# Designing a minibinder for a Lentibacillus thiol-disulfide isomerase or thioredoxin

Target sequence: MKLRDQMPGLEGATDWLNSKPLSKTNWIGEVPVLVYFWSVSCETCKNAIPKLNQLYNSYDGRLAMIAVHMPRTQGDYERAEVRRSAEAHHISQPILIDNDHQLTSRFKTRYVPAFYLFDQDGRLRHKHSGHGGIRTLERRISKIITEIN

Starting binder: MSKKNKLKREDLEDIAEMLEDMEAMIDEGEDESLKQYAEQLKDAAKGDEEIYSKAKKIVKIAKNPPLTDKDKKEIRKILKEIVEILKERMKQ

In silico complex, binder last:
């Protein structure tokens, strides 16, 4: 996925938690969107989630956020385990369960955690995966929100 | 000449933002993020042979974290060179 590419579609989710099924048309023309990929088996992902929750709450609807669960191990496919882990880590954002790896394939995600930041027109402005990079993500979010205003 | 630079103004602005982020990553000791950004810079620069060549040098230096002070100094020098190229391209 290259900068300025359009946000991929959200079709083909196995299930949704914390939300009804959503489409990208819910946000295009309105707000920037952060899509992040995580797994219940990923400790690095879980270590990042408190900051992601803080960002989600602090922007109070000016930033949409979607947590895409990407299974890596056999246990990751269990919907009940995803729900339990999400509750334990206080994830209130919409959660898309991607057991068939459809979003994983469209986003071309290879590692978790992975972060994809789209502006209000649905164009990719920043991507990053793996440990670190949260300060840069925060700065990019702030810049994009400032551009809208 | 214009044939060497197929990048739109928007693309040049994206590269400029990436250079700022990479400077911050050096300051913060984010060597793994810097490695990843160097690859993204190289991909973003493919339409400009001069910027692309310099981005490839950064990728080579940043390949094996952790980075030494010598590595960081050399990367900062190359980032400054790219900034000067961007200024010339944006005059068009």
């Amino acid at each position: 996925m290259k900068l300025r590419d359009q946000m991929p579609g959200l079709e083909g989710a196995t299930d949704w938690l914390n939300s009804k099924p959503l489409s990208k048309t819910n946000w295009i023309g309105e707000v920037p969107v952060l899509v992040y990929f995580w797994s219940v088996s990923c400790e690095t992902c879980k270590n990042a989630i408190p900051k992601l929750n803080q960002l989600y709450n602090s922007y109070d609807g000016r930033l949409a956020m979607i947590a895409v669960h990407m299974p890596r191990t056999q246990g990751d496919y269990e919907r009940a385990e995803v729900r339990r882990s999400a509750e334990a880590h206080h994830i209130s954002q919409p959660i898309l369960i991607d057991n068939d790896h459809q979003l994983t394939s469209r986003f071309k995600t290879r590692y978790v955690p992975a972060f994809y930041l789209f502006d209000q027109d649905g164009r990719l402005r920043h991507k990053h995966s793996g440990h670190g990079g949260i300060r840069t993500l925060e700065r990019r979010i702030s810049k994009i929100i400032t551009e809208i205003n | 000449m214009s044939k060497k630079n197929k990048l739109k103004r928007e693309d040049l602005e994206d590269i400029a933002e990436m250079l700022e982020d990479m400077e911050a990553m050096i300051d913060e000791g984010e060597d793994e993020s810097l490695k990843q950004y160097a690859e993204q810079l190289k991909d973003a620069a493919k339409g400009d042979e001069e910027i692309y060549s310099k981005a490839k040098k950064i990728v080579k230096i940043a390949k094996n974290p952790p980075l030494t002070d010598k590595d960081k100094k050399e990367i900062r020098k190359i980032l400054k060179e790219i900034v000067e190229i961007l200024k010339e391209r944006m005059k068009q």

All structures and binding outcomes here are computed, and none is measured.

## Design 1: E20Q/E30N

What happens when two binder glutamates become neutral amides?

Prediction: Computed binding goes down. Q20 loses the salt bridge from helix 1 to target K143. In the loop, N30 gains a hydrogen bond to the target's G132 backbone, which apparently does not compensate.

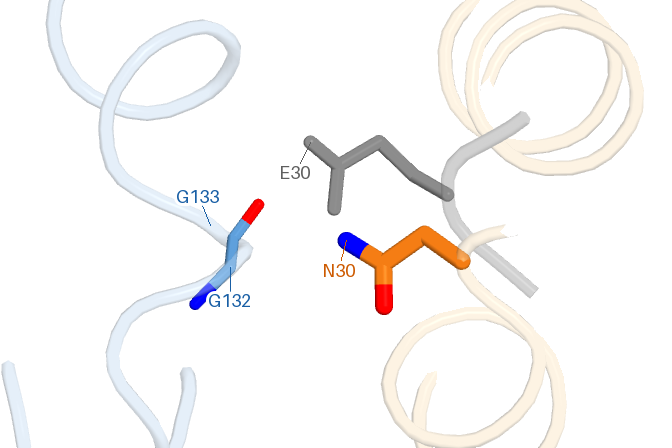
E30N near target G132 and G133, with the old side chain gray, the new one orange and target residues blue. In every panel, a dashed line is a polar contact in that particular model; the description keeps to bonds found in a majority of the models.

## Design 2: E17R/E30K

How does reversing two charges play out?

Prediction: Computed binding goes down sharply, and no reliable pose emerges. Binder E17 pairs with target R140 in the parent sequence, so arginine may be repelled there, though K30 could also contribute.

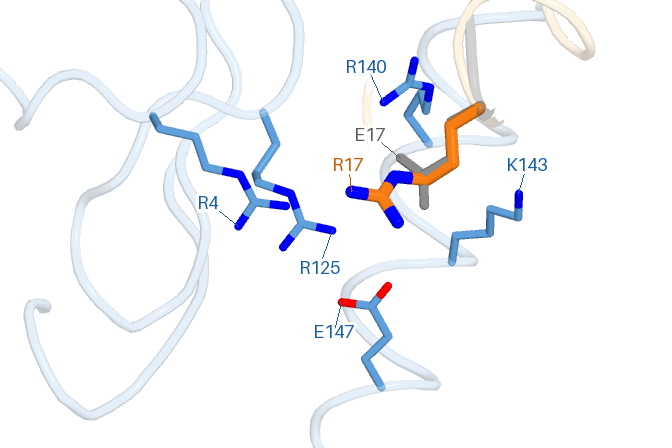
E17R laid onto the parent's pose, near target R4, R140 and E147.

## Design 3: D21P/E28Q

What do proline and glutamine do in helix 1?

Prediction: Computed binding goes far down, leaving the placement uncertain. Proline cannot replace binder D21's salt bridge to target R140 and tends to break helices. The replaced E28 only grazes target R135.

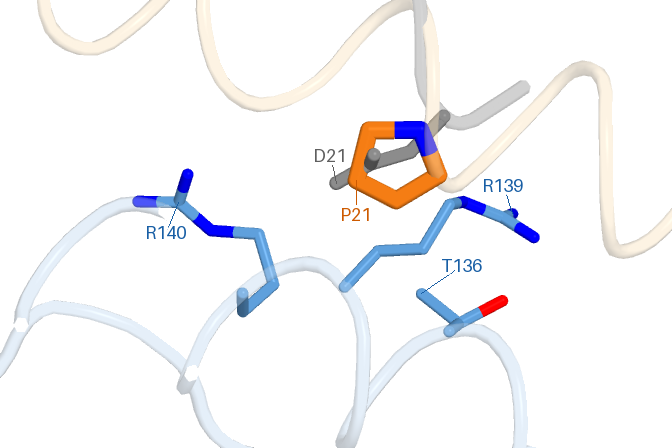
D21P with target T136, R139 and R140.

## Design 4: E10Y/E20L

How do hydrophobic residues fare in place of two acids?

Prediction: Computed binding goes down. Binder Y10 gives up salt bridges to target R4 and R123, and L20 gives up the one to K143. Neither adds substantial packing in return.

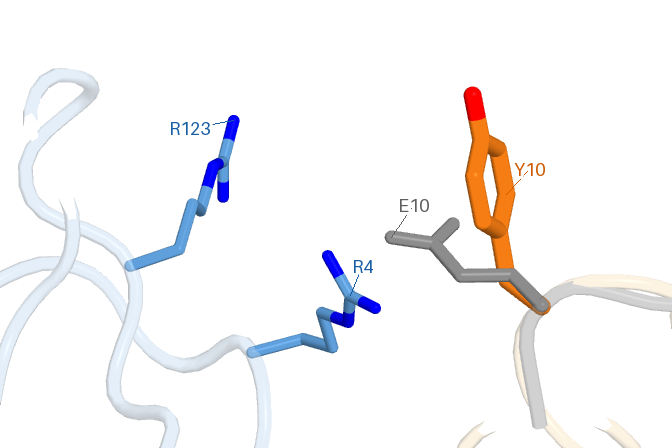
E10Y with target R4 and R123.

## Design 5: D21Q/Y37M

What follows from editing both contacting helices?

Prediction: Down goes computed binding. Binder Q21 hydrogen-bonds to target R139 but cannot keep the salt bridge to R140. On helix 2, M37 loses tyrosine's hydrogen bond to target H126. Binder E10's bridge to target R4 also disappears.

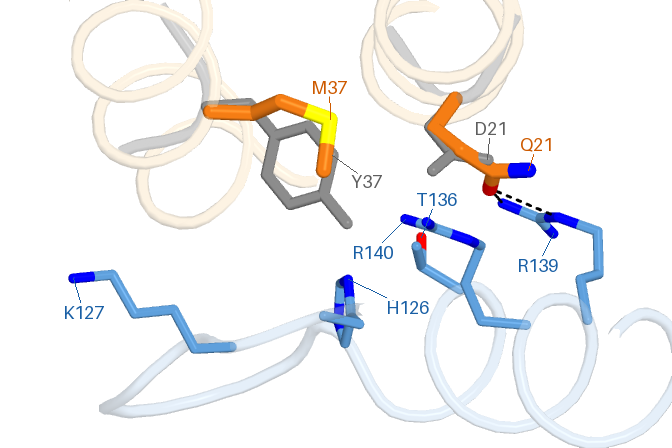
D21Q/Y37M with target H126, T136, R139 and R140.

## Design 6: E13K/Q36M

What is the effect of lysine at 13 and methionine at 36?

Prediction: The pair sends computed binding down. Binder position 13 has no stable contact either way. M36 still rests against target H128 and S129 but loses the hydrogen bond to the S129 backbone, the likelier cost.

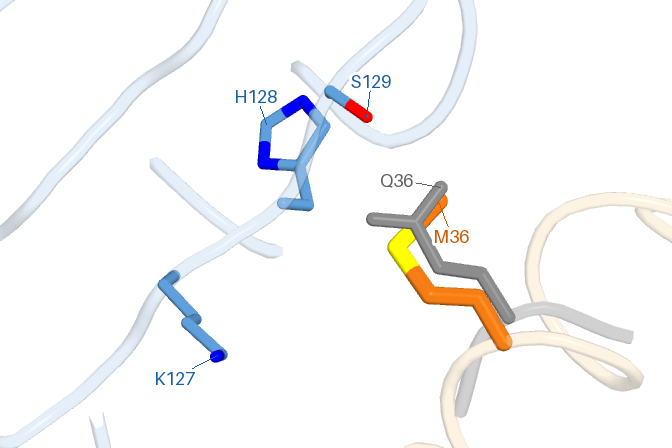
Q36M with target H128 and S129.

## Design 7: Q36N/Y37L

How does helix 2 respond to smaller side chains?

Prediction: Computed binding goes down steeply. Binder N36 keeps the bond to the target's S129 backbone but loses its packing, while L37 leaves target H126 altogether. Binder E10's bridge to target R123 goes too.

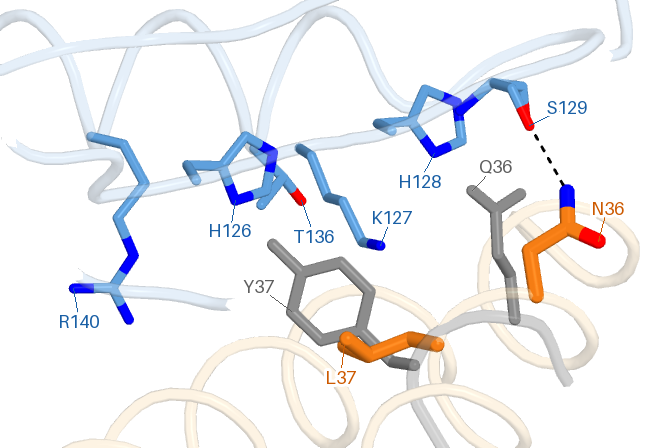
Q36N/Y37L with target H126, H128 and S129.

## Design 8: D14M/M18L

What comes of methionine at 14 and leucine at 18?

Prediction: Computed binding goes up, and this becomes the parent sequence. Binder M14 trades a salt bridge with target R4 for packing against it, keeping contact with L3. Binder L18 now packs against target L3 too, suggesting a small hydrophobic cluster. Binder E17 takes up a bridge to target R4, and binder E20 adds one to R140.

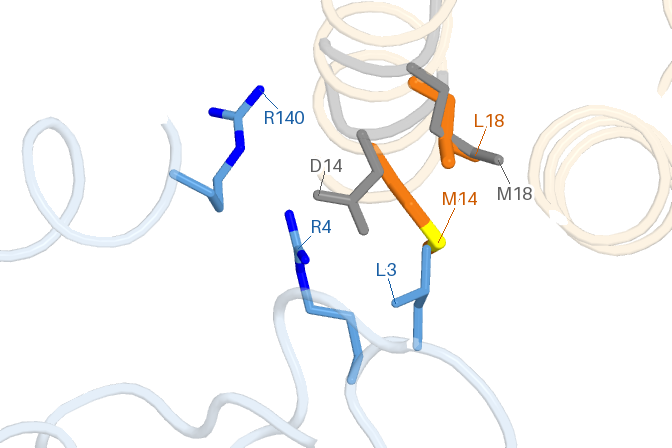
D14M/M18L with target L3, R4 and R140.

## Design 9: M14K/E30L

What if position 14 turns basic and the loop gains leucine?

Prediction: Computed binding goes down, and the binder shifts. Its K14 bonds to the target's L3 backbone but brings positive charge beside R4. Binder L30 exchanges a hydrogen bond to target G133 for packing on H128 and G133. Salt bridges to target R123 and R140 from binder E10 and E17 are lost.

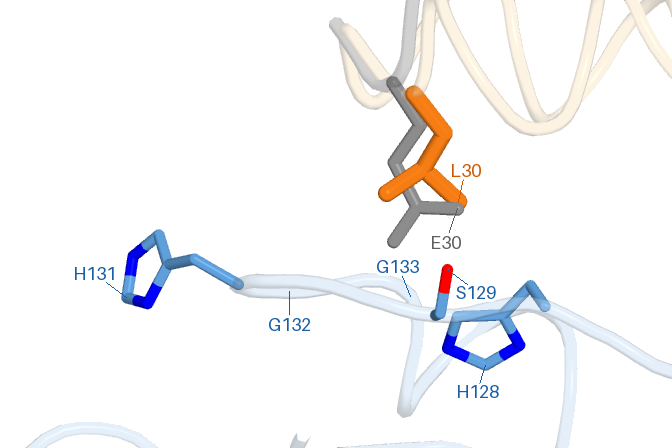
E30L near target H128 and G133, with the old binder laid onto the new pose.

## Design 10: S33A/Y37K

What do alanine and lysine do on helix 2?

Prediction: Computed binding goes up, making this the parent sequence. Binder K37 keeps the hydrogen bond to target H126 that methionine and leucine lack, so polar reach may matter more than a ring. Binder A33 loses bonds to the target's H131 and G132 backbone, while binder M25 regains packing on T136. These contacts do not fully explain the gain.

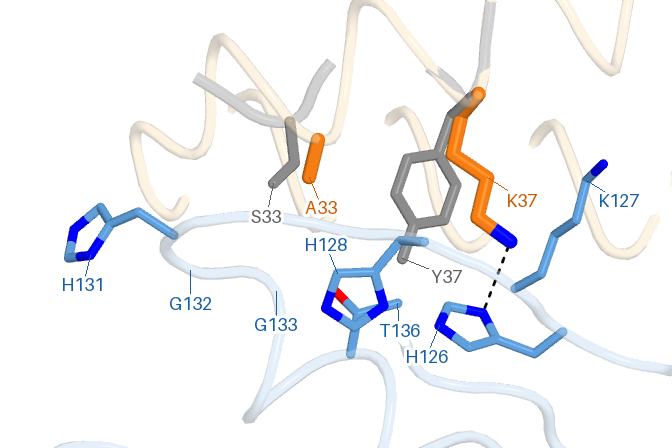
S33A/Y37K with target H126, H131, G132 and G133.

## Design 11: E20R/A24N

How do arginine and asparagine suit helix 1?

Prediction: Computed binding goes a long way down. Binder R20 replaces salt bridges to target R140 and K143 with like charge beside R140. That probably outweighs binder N24's new packing against target R139.

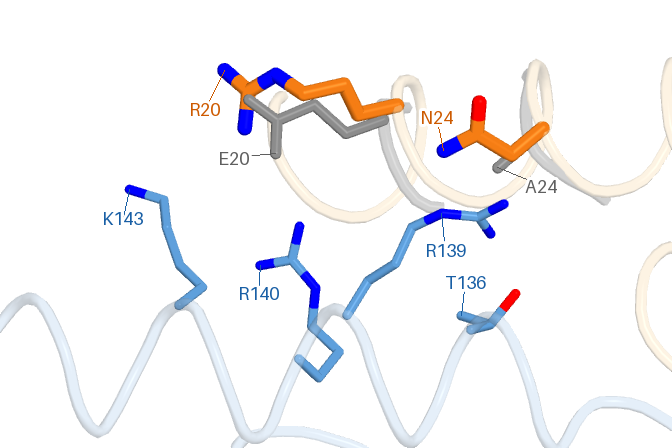
E20R/A24N with target R139, R140 and K143.

## Design 12: E28S/Q36N

What happens when positions 28 and 36 are shortened?

Prediction: Computed binding goes down heavily. Binder S28 still touches target R135 but loses the salt bridge to R139. Binder N36 only brushes the target strand, losing glutamine's packing on H128 and bond to S129.

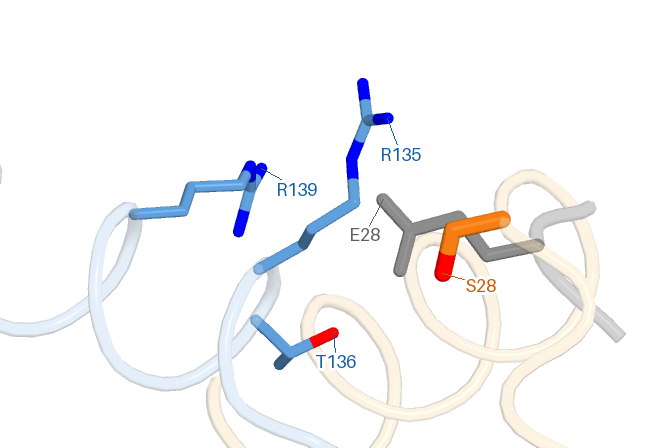
E28S with target R135 and R139.

## Design 13: E17Y/L18F

How do neighboring aromatic rings fare?

Prediction: Computed binding goes far down, with no trustworthy pose. Tyrosine cannot make binder E17's salt bridges to target R4, R125 and R140, and phenylalanine may crowd target L3. Either edit could be responsible.

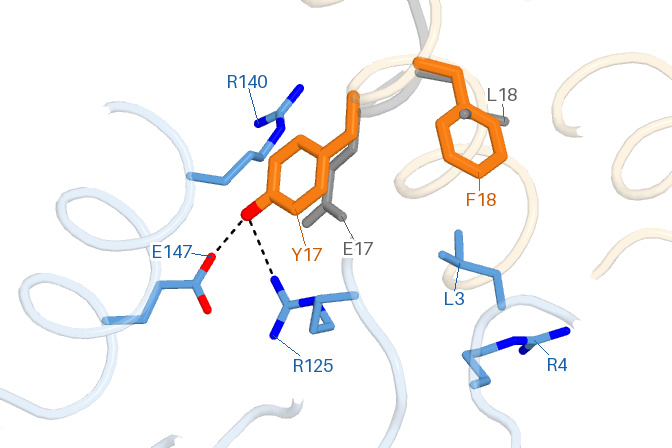
E17Y/L18F with target L3, R4, R125 and R140.

## Design 14: E10D/Q40W

What results from a shorter acid and a tryptophan?

Prediction: Computed binding goes down markedly. Binder D10 keeps the bridge to target R123 and adds R4. Binder W40 touches target L3, H126 and K127 but loses the hydrogen bond to the K127 backbone, and binder Q36 stops packing on H128. The bulky ring may disturb helix 2's fit.

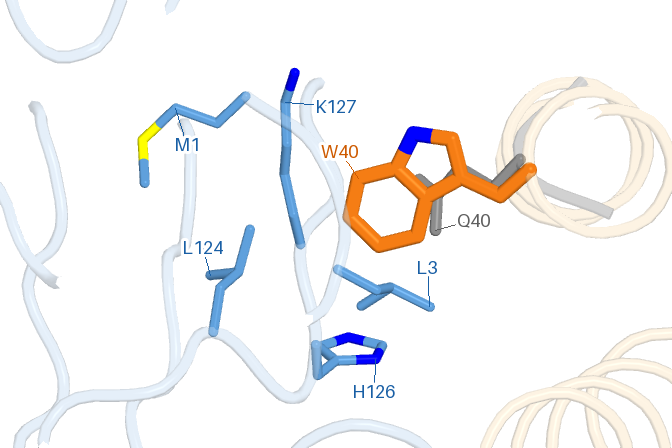
Q40W with target L3, H126 and K127.

## Design 15: E17D/Q36S

What does trimming two polar side chains do?

Prediction: It takes computed binding sharply down. Binder D17 pairs with target R140 and K143 but no longer reaches R4 or R125. Binder S36 retains glutamine's contacts, so the shorter acid is the likelier cause.

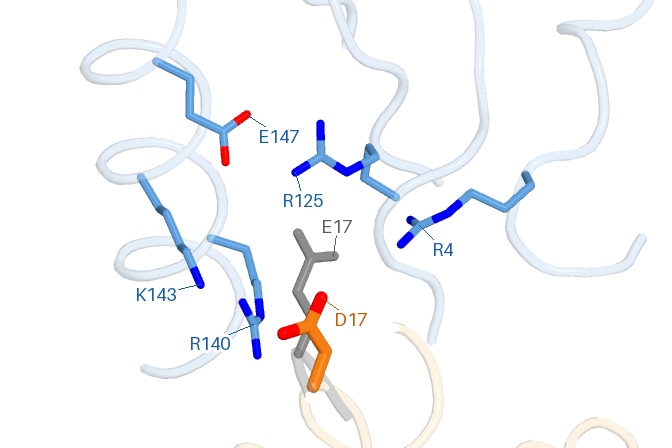
E17D with target R4, R125, R140 and K143.

## Design 16: A24V/V83A

What comes of adding one valine and removing another?

Prediction: Computed binding goes up, giving a new parent sequence. Binder V24 packs against target T136 and R139, which alanine only grazes. Binder E30 moves its hydrogen bonding from the target's G133 backbone to I134 and R135, while binder E17 loses its bridge to R140. Position 83, on helix 4, has no stable target contact, so V24 plausibly drives the gain, though it is not tested alone.

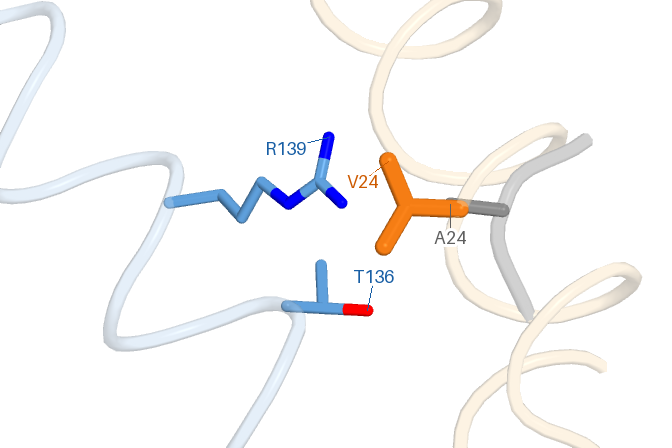
A24V with target T136 and R139.

## Design 17: L18V/Q40W

How does a smaller residue at 18 combine with tryptophan at 40?

Prediction: Computed binding goes down. Binder V18 scarcely reaches target L3. Binder W40 packs broadly and bonds to the target's M1 backbone, but positions 37 and 40 both lose their bonds to the K127 backbone. Binder Q36 again loses packing on target H128.

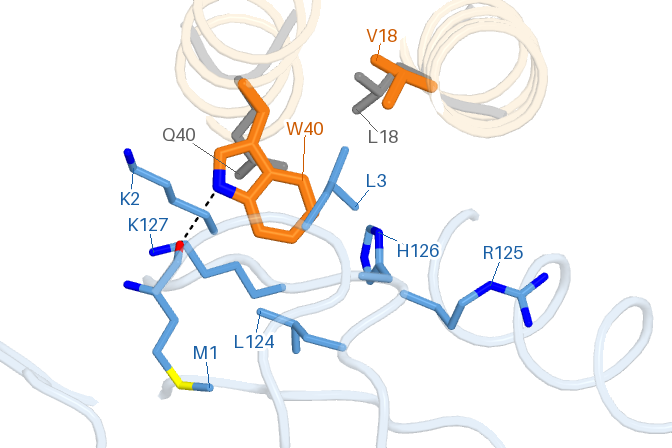
L18V/Q40W with target M1, L3, H126 and K127.

## Design 18: E13K/L18I

What do lysine at 13 and isoleucine at 18 change?

Prediction: Computed binding stays about level, and the parent sequence is kept. Binder I18 packs against target L3 as leucine does, and position 13 only skims target R4 with either charge. Binder K37 loses its bond to the target's K127 backbone without evident cost.

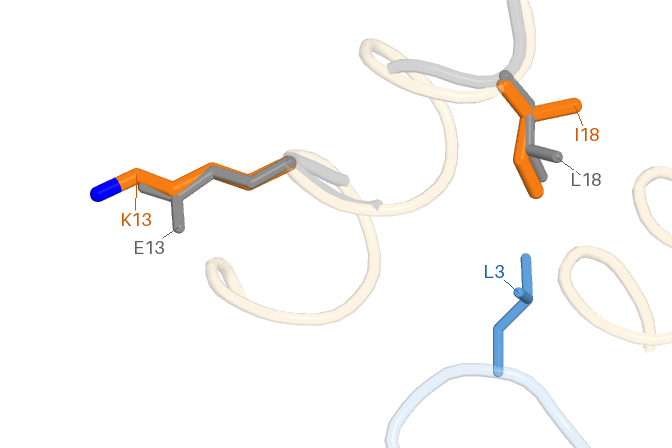
E13K/L18I with target L3.

## What the target wants

Design 16 is the best overall, carrying D14M/M18L/A24V/S33A/Y37K/V83A. Its computed binding is far above the starting binder's, and its interface is predicted with confidence.

Final binder: MSKKNKLKREDLEMIAELLEDMEVMIDEGEDEALKQKAEQLKDAAKGDEEIYSKAKKIVKIAKNPPLTDKDKKEIRKILKEIAEILKERMKQ

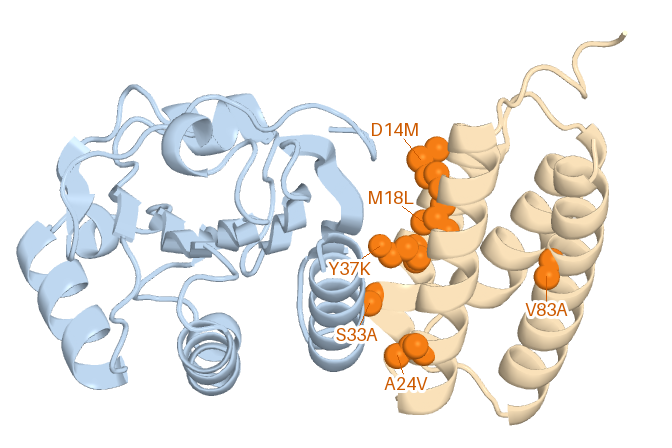
The final complex, with the target pale blue, the binder pale orange and side chains that differ from the start as orange spheres.

The predictions favor acids on helix 1 facing the target's basic residues. Binder E17 reaches target R4 and R125, E20 pairs with R140 and K143, and D21 pairs with R140. Glutamate's length appears useful at 17.

They also favor moderately sized hydrophobic side chains: binder M14 and leucine or isoleucine at 18 against target L3, and binder V24 and M25 against target T136.

On helix 2, long polar side chains are preferred. Binder Q36, K37 and Q40 hydrogen-bond along the target strand from H126 to S129, largely to its backbone. In the binder's loop, E30 bonds to target I134, R135 and T136.

The predictions argue against positive charge at binder positions 14, 17 and 20, proline at 21, aromatic rings at 17 and 18, replacing Q36, and tryptophan at 40 despite its broader contact. Because every edit is tested in a pair, these preferences for single positions remain inferences.